# Mutating a nanobody against a bacterial MPN domain-containing protein

The target was a bacterial MPN domain-containing protein: MLVINRTVLEAVIAQAREELPYEACGYLAEKNGLVEAAISLTNIDKAADHFSLDPAEQFAAIKAMRGQGQHLRAVYHSHPETPARPSLEDIRLAYDPEISYVIISLADPERFEVKSFRISQGQVSSEEIQLVDEPSLG

The starting nanobody, numbered sequentially along its chain, was: QVQLVETGGGLVQAGGSLRLSCATSGFDFGLYAMGWYRQAPGKERELVASISRRGRTNYADSVKGRFTISRDNAKNTISLEMNSLKPDDTAVYYCNIEFPGRQTGGNWGQGTQVTVSS

In silico complex, binder last:
Amino acid sequence: MLVINRTVLEAVIAQAREELPYEACGYLAEKNGLVEAAISLTNIDKAADHFSLDPAEQFAAIKAMRGQGQHLRAVYHSHPETPARPSLEDIRLAYDPEISYVIISLADPERFEVKSFRISQGQVSSEEIQLVDEPSLG
Amino acid sequence: QVQLVETGGGLVQAGGSLRLSCATSGFDFGLYAMGWYRQAPGKERELVASISRRGRTNYADSVKGRFTISRDNAKNTISLEMNSLKPDDTAVYYCNIEFPGRQTGGNWGQGTQVTVSS
């Protein structure tokens, strides 16, 4: 189960919308069982159907999470024109079974679709997303 | 500055063995997954094996049962033990950090040449 602050997910969707027609991408940072931050990363391919990341940004993101007591919980990317399902390439490149793979589909402009997956040894399983509406938090 | 230095390549007869090593510096090695890649002439670079922070391994189908990736967090190194080598394993072998998400291929080192003769 991926437990995520609603405002964080809304920010990811906003990023995905703003980066159309290109795939948006980034990392989700977790602390104490809650995804509390998203770190947007630059899609240097600037393409609608694939993305590549700059290693310098990837290093900086991991270092920033460590500095805040967070850890990497998920990688996300958007599908501007296709459903929220991992492609064959996404599955082949998913080497880390210990994180989630989150896909945001913008294919339906009136209803965005967000799905989370676990991928291990080429096998994909759906993962439930639980939204937290407010800091319980206080 | 991040540095990745591959060693251990060479010329070997089919059926033989080699052990590759990757010395790393300039980053906190224990926080990252690592991988071995290879590139044969005229072909795309391909992932051969990966090892997570916690030691979970993954292998390309073409090398399963023959190759073993390992890591030594005390020495900041990864290794690739290659057994039962075939001419098709001939390539330049590279190590790199495995980030989630696809990374650019811009900063690969020189690699180490493995040549398997029949």
């Amino acid at each position: 189960m991926l437990v995520i602050n609603r405002t964080v997910l809304e920010a990811v969707i906003a990023q995905a919308r703003e980066e159309l027609p290109y795939e948006a991408c980034g990392y989700l940072a977790e602390k104490n069982g809650l995804v509390e931050a998203a770190i947007s990363l630059t899609n240097i391919d600037k393409a609608a159907d694939h993305f590549s990341l700059d290693p310098a940004e990837q290093f900086a993101a991991i270092k920033a999470m460590r500095g805040q007591g967070q850890h990497l919980r998920a990688v996300y990317h958007s599908h501007p024109e296709t459903p929220a399902r991992p492609s064959l390439e996404d599955i082949r490149l998913a080497y880390d079974p210990e994180i989630s793979y989150v896909i945001i589909s913008l294919a339906d402009p009136e209803r965005f679709e967000v799905k989370s997956f676990r991928i291990s040894q080429g096998q994909v399983s759906s993962e439930e997303i639980q939204l937290v509406d407010e800091p319980s938090l206080g | 500055q991040v540095q990745l230095v591959e060693t251990g390549g060479g010329l070997v007869q089919a059926g033989g063995s080699l052990r590759l090593s990757c010395a790393t510096s300039g980053f906190d090695f224990g926080l990252y997954a690592m991988g071995w890649y290879r590139q044969a002439p005229g072909k795309e670079r391909e992932l051969v094996a990966s090892i997570s922070r916690r030691g979970r391994t993954n292998y390309a189908d073409s090398v399963k049962g023959r190759f073993t990736i390992s890591r030594d967090n005390a020495k900041n190194t990864i290794s690739l033990e290659m057994n039962s080598l075939k001419p098709d394993d001939t390539a330049v072998y590279y190590c790199n950090i495995e980030f989630p998400g696809r990374q650019t291929g811009g900063n690969w080192g020189q690699g180490t040449q493995v040549t398997v003769s029949s």

All structures and binding outcomes described here were computed, and none was measured.

## 1. Positions 32, 33 and 102

The starting nanobody served as the template, the best design so far. Its Tyr32 (CDR1), which lay against target Phe59 and Ile62, was mutated to Ser, and Ala33, which grazed target Tyr95, to Asp. Arg102 (CDR3), which contacted target Ser52 and Leu93 and hydrogen-bonded backbone to backbone with Leu53, became Ser.

The combination was predicted to be deleterious. The mutant could not be placed reliably on the target, perhaps because two large contacting side chains had been shortened.

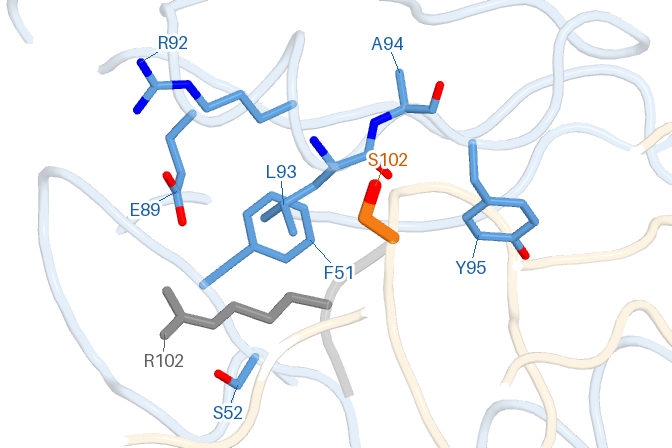
Arg102 to Ser, overlaid on the template's pose near target Ser52, Glu89 and Leu93, with the old side chain gray, the new one orange and target residues blue. In every panel, a dashed line is a polar contact in that particular model; the text goes by what most predictions agree on, which may be fewer bonds.

## 2. Positions 32 and 101

Tyr32 to Met replaced the ring beside target Phe59 and Ile62. Gly101 to Trp enlarged a CDR3 residue that only brushed target Phe51, Leu53, Gln58 and Val75.

The modelled interaction got weaker, and no dependable binding geometry emerged. Tryptophan may not have fitted where glycine did, and flexible methionine may have substituted poorly for a flat ring.

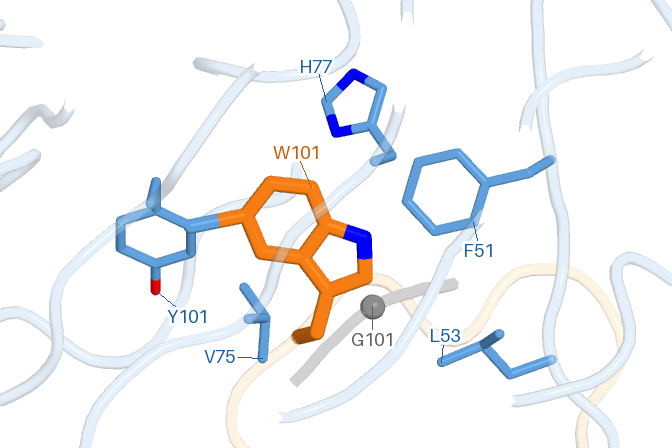
Gly101 to Trp, with target Phe51, Leu53, Val75 and His77.

## 3. Positions 28 and 32

In CDR1, Asp28 to Glu lengthened the salt-bridge partner of target Arg66, while Tyr32 to Asp put a charge beside target Phe59 and Ile62.

The prediction was deleterious, with the complex left uncertain. Since Glu28 preserved its charge, the likelier cause was the cost of burying a carboxylate against nonpolar side chains.

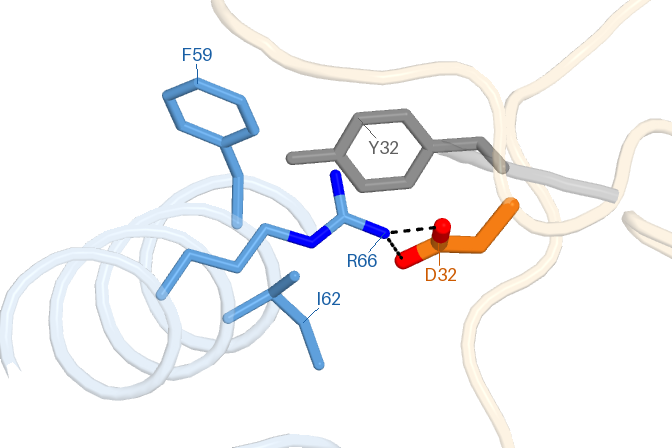
Tyr32 to Asp, with target Phe59, Ile62 and Arg66.

## 4. Positions 32 and 98

Tyr32 to Arg brought the opposite charge to target Phe59 and Ile62. It was paired with Glu98 to Met in CDR3, where the glutamate had rested against target Tyr95 and hydrogen-bonded to it through the backbone.

This mutant also gave a weaker modelled interaction and no trustworthy pose. Arginine plausibly suited the hydrophobic patch poorly, although Met98 could have contributed.

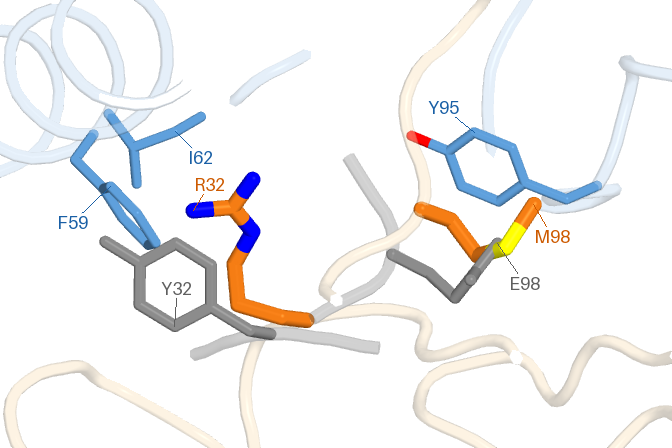
Tyr32 to Arg and Glu98 to Met, with target Phe59, Ile62 and Tyr95.

## 5. Positions 31, 32 and 97

Tyr32 to Arg was next combined with Leu31 to Tyr in CDR1 and Ile97 to Leu in CDR3. Leu31 had touched target Arg66, while Ile97 and Tyr32 both met target Phe59.

Together these were predicted to be deleterious. The binding mode was unresolved, and the nonpolar packing around target Phe59 may again have been disturbed.

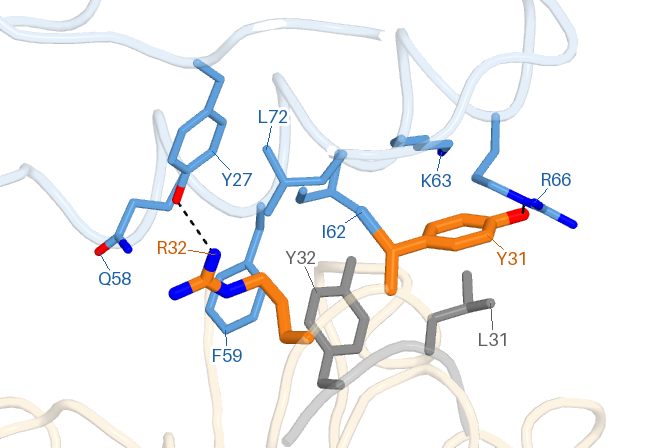
Tyr32 to Arg and Leu31 to Tyr, with target Phe59, Ile62 and Arg66.

## 6. Positions 97 and 100

Ile97 to Phe added bulk beside target Phe59, and Pro100 to Ile altered the middle of CDR3. The proline had nestled among target Tyr27, Leu72, Val75 and Ile99, its backbone hydrogen-bonding to target Tyr27 and Gln58.

The modelled interaction weakened, and the nanobody's placement became unreliable. Proline restricts the backbone and may have held the loop in shape for those bonds; crowding by Phe97 was also possible.

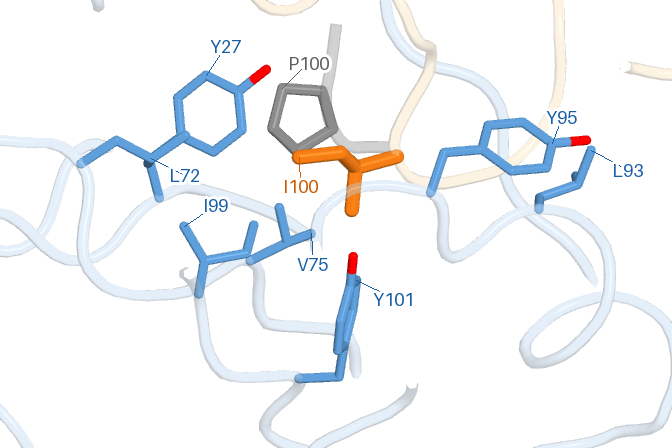
Pro100 to Ile, with target Tyr27, Leu72, Val75 and Ile99.

## 7. Positions 100 and 103

Pro100 to Leu offered the same pocket another aliphatic residue. Gln103 to Tyr changed a CDR3 position in marginal contact with target Leu53, Pro55 and Gln58.

A deleterious effect was predicted, without a credible complex. Hydrophobicity alone seemed insufficient at position 100, though Tyr103 might have shared responsibility.

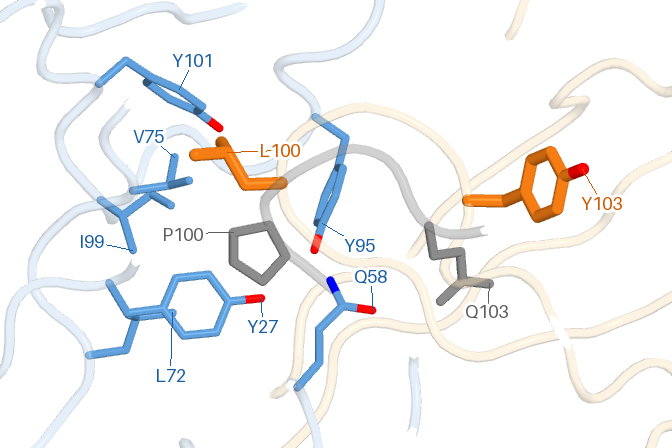
Pro100 to Leu and Gln103 to Tyr, overlaid on the template's pose near target Tyr27, Gln58 and Leu72.

## 8. Positions 27 and 54

Phe27 to Met changed a CDR1 contact with target Phe59. Arg54 to Glu reversed the charge of a CDR2 residue lying against target Glu98.

The pair was predicted to be roughly neutral, and the template was retained. Met27 still reached target Phe59, suggesting that this position did not require a ring. Glu54 made no lasting contact, as might be expected between like charges. The backbone bond from binder Phe99 to target Tyr95 and the contact of binder Thr104 with target Ile44 also disappeared.

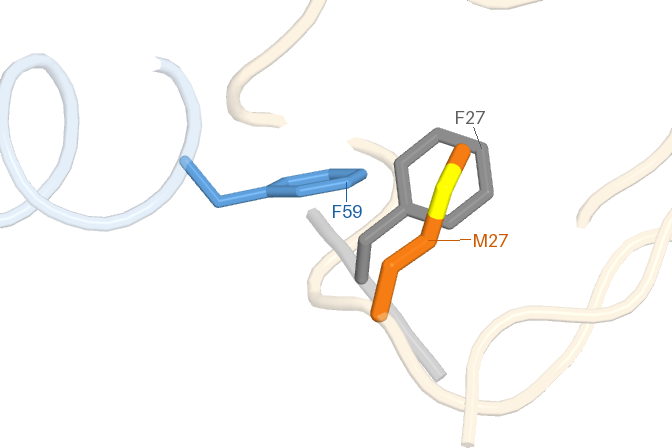
Phe27 to Met, with target Phe59.

## 9. Positions 32 and 99

Tyr32 to Asp, beside target Phe59 and Ile62, was joined by Phe99 to Ile in CDR3. Phe99 had leaned on target Gln58 and Phe59 and formed a backbone hydrogen bond with target Tyr95.

The modelled interaction got weaker and the pose uncertain. Asp32 had already appeared in a deleterious mutant, so the effect of Ile99 could not be separated.

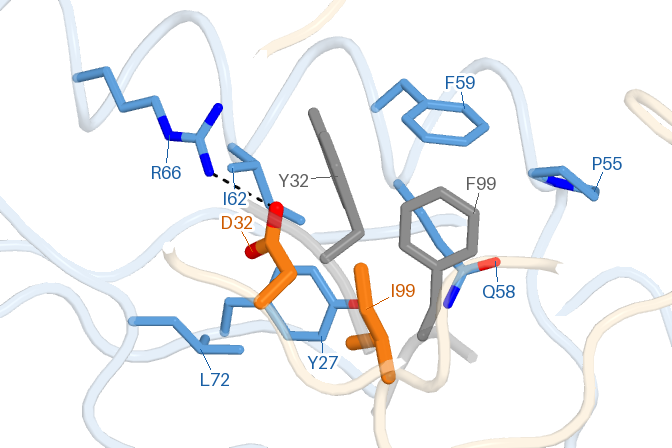
Phe99 to Ile and Tyr32 to Asp, with target Gln58, Phe59 and Ile62.

## 10. Positions 54, 56 and 106

Arg54 to Asn and Arg56 to Val removed two CDR2 charges. Both arginines had contacted target Glu98, Arg56 through a salt bridge. Gly106 to Pro changed a CDR3 residue with no persistent target contact.

The set was predicted to be beneficial and became the template. Asn54 hydrogen-bonded to target Glu98, Val56 met target Pro97, and Pro106 settled against target Pro55. Binder Arg53 and Arg102 gained salt bridges to target Asp96 and Asp90, respectively, and framework Leu47 reached target Tyr95. Backbone bonds from binder Glu98 and Phe99 to target Tyr95, and from Arg102 to target Leu53, were lost. Shorter CDR2 side chains and a stiffer CDR3 may have improved the fit, but no mutation could be credited alone.

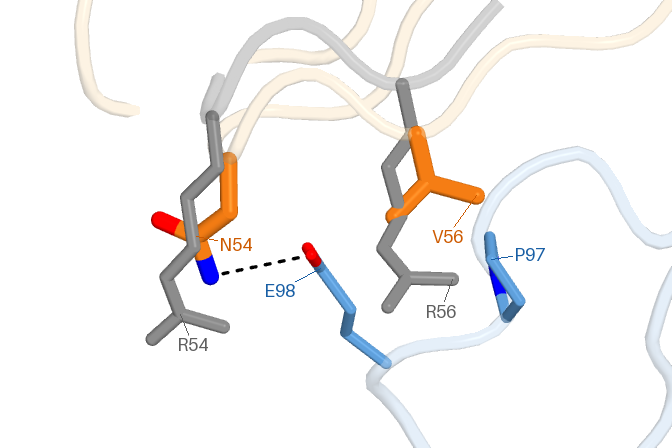
Arg56 to Val and Arg54 to Asn, with target Pro97 and Glu98.

## 11. Positions 32 and 98

In the new template, Tyr32 to Gly removed the side chain facing target Phe59 and Ile62. Glu98 to Gln neutralized the binder residue resting on target Tyr95.

The prediction was strongly deleterious, with no reliable pose. Glutamine is close to glutamate in shape, so uncovering the hydrophobic patch seemed the more probable cause.

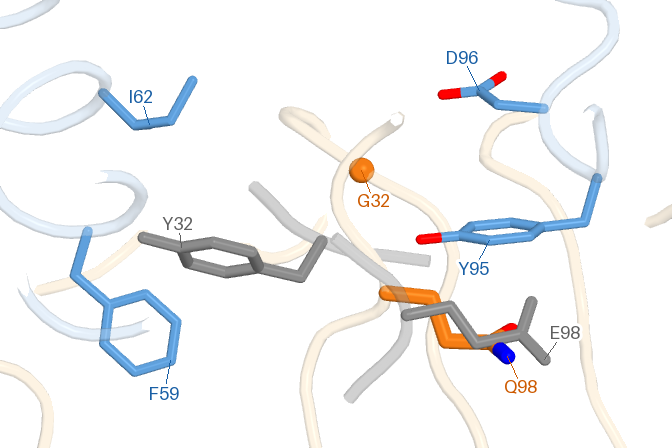
Tyr32 to Gly and Glu98 to Gln, with target Phe59, Ile62 and Tyr95.

## 12. Positions 52 and 99

Ser52 to Glu replaced a CDR2 residue hydrogen-bonded to target Glu98. Phe99 to Leu trimmed the side chain now touching target Pro55, Gln58 and Phe59.

The modelled interaction was weaker, and the docking became doubtful. Glu52 would have replaced a hydrogen-bond donor with a negative charge beside another carboxylate, making repulsion a reasonable explanation.

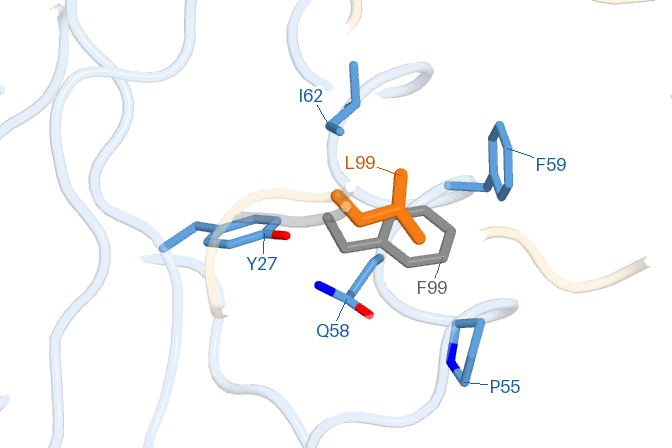
Phe99 to Leu, with target Pro55, Gln58 and Phe59.

## 13. Positions 99 and 102

Phe99 to Thr placed a small polar residue by target Pro55, Gln58 and Phe59. Arg102 to Tyr replaced a side chain that contacted target Phe51 and Leu93 and formed a salt bridge with Asp90.

These mutations were predicted to be highly deleterious, and no convincing complex was obtained. Tyrosine could not supply the charge and threonine offered less nonpolar surface; either loss may have mattered.

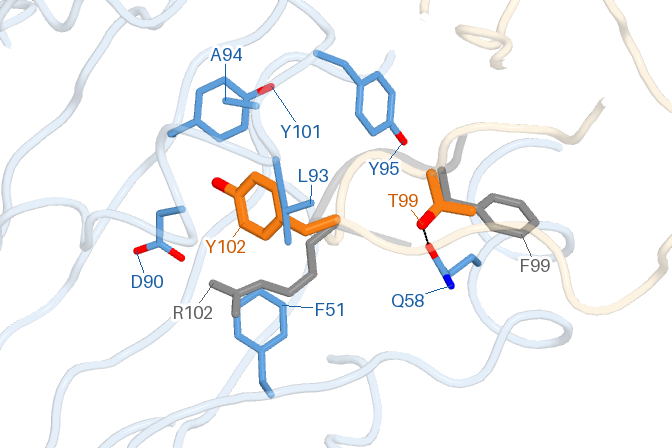
Arg102 to Tyr and Phe99 to Thr, with target Phe51, Gln58, Asp90 and Leu93.

## 14. Positions 53, 100 and 101

Arg53 to Ile removed the CDR2 partner of target Asp96. Pro100 to Lys replaced the residue touching target Leu72 and Ile99 and bonded to Tyr27 and Gln58. Gly101 to Asn added a side chain where target Phe51 and Val75 were only lightly contacted.

The modelled interaction became much weaker, with the pose undetermined. A lost salt bridge, a charge in a nonpolar pocket and an altered loop shape were all plausible causes.

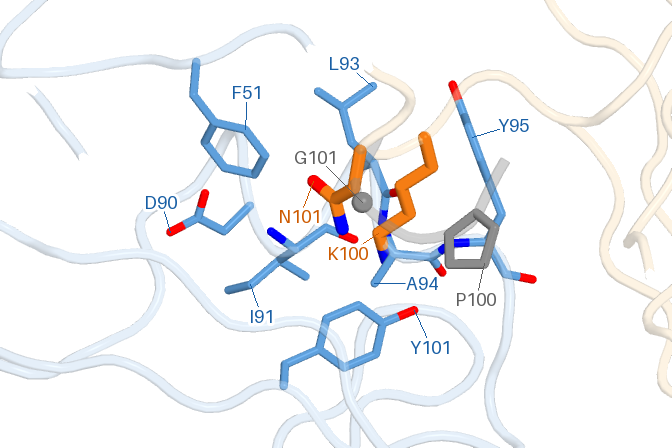
Pro100 to Lys and Gly101 to Asn, overlaid on the template's pose near target Phe51, Leu93 and Tyr95.

## 15. Positions 33 and 99

Ala33 to Asn changed a CDR1 residue that had no stable contact in this template. Phe99 to Leu again altered the residue against target Pro55, Gln58 and Phe59.

The pair was predicted to be strongly beneficial and was carried forward. Asn33 hydrogen-bonded to target Asp96 and Leu99 preserved the phenylalanine's contacts, although framework Val2 lost touch with target Phe59. The new bond offered a likely reason, but neither mutation was tested alone. Leucine's compatibility here pointed to Glu52 as the liability in mutant 12.

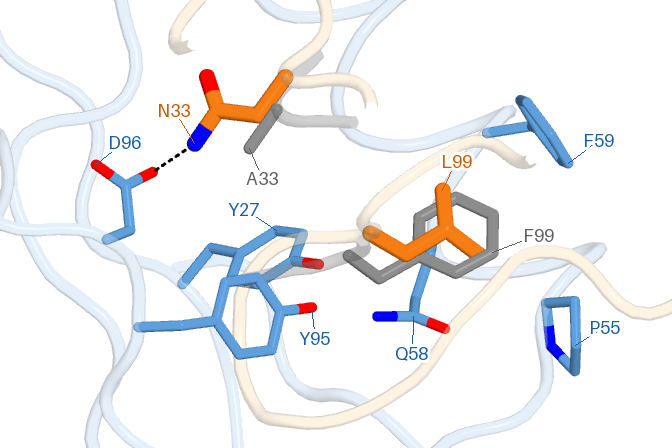
Phe99 to Leu and Ala33 to Asn, with target Pro55, Gln58, Phe59 and Asp96.

## 16. Positions 31 and 32

Leu31 to Gly removed a side chain contacting target Ile62 and Arg66. Tyr32 to Phe removed the hydroxyl from the ring against target Phe59 and Ile62.

The modelled interaction got stronger, and this mutant became the template. Phe32 kept both contacts, while Gly31 only skimmed the target. Binder Val2 and Phe27 regained target Phe59, and Asp28 came to rest against target Arg66, though Gln103 no longer lay against target Leu53. The slimmer CDR1 may have sat closer to the target helix while retaining its ring.

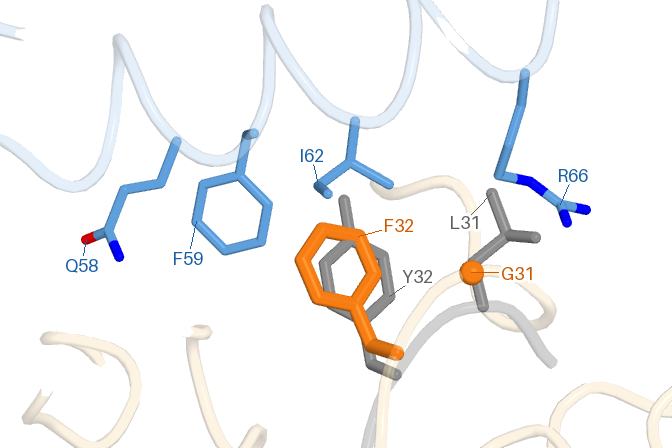
Tyr32 to Phe and Leu31 to Gly, with target Phe59, Ile62 and Arg66.

## The resulting design and the target's preferences

Mutant 16 was the best overall, with a confidently modelled interface and far stronger predicted binding than the start. It combined Leu31 to Gly, Tyr32 to Phe, Ala33 to Asn, Arg54 to Asn, Arg56 to Val, Phe99 to Leu and Gly106 to Pro.

Its sequence was: QVQLVETGGGLVQAGGSLRLSCATSGFDFGGFNMGWYRQAPGKERELVASISRNGVTNYADSVKGRFTISRDNAKNTISLEMNSLKPDDTAVYYCNIELPGRQTGPNWGQGTQVTVSS

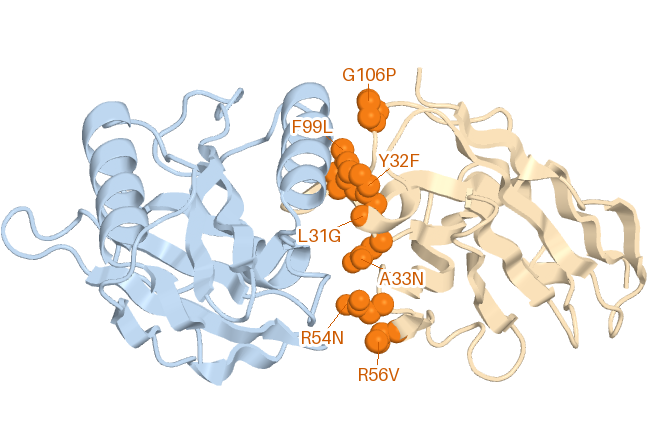
The whole final complex, with the target pale blue, the binder pale orange and side chains differing from the start as orange spheres.

The predictions favored nonpolar cover for the target helix bearing Pro55, Phe59 and Ile62, supplied by binder Val2, Phe27, Phe32, Ile97, Leu99 and Pro106. Position 32 fared well only with an aromatic ring, whereas 27 tolerated methionine and 99 accepted leucine. Binder Pro100 was best retained beside target Tyr27, Gln58 and Leu72, followed by the small Gly101.

Around this core, the models favored complementary polar groups. Binder Asp28 paired with target Arg66, and Arg102 with target Glu89 and Asp90. The acidic target loop took Asn33 and Arg53 at Asp96, and the neutral donors Ser52 and Asn54 at Glu98.

The predictions argued against small or charged residues at binder position 32, an acid at 52, and replacing Pro100, Gly101 or Arg102. Because every mutant carried several mutations, these preferences remained inferences from combinations.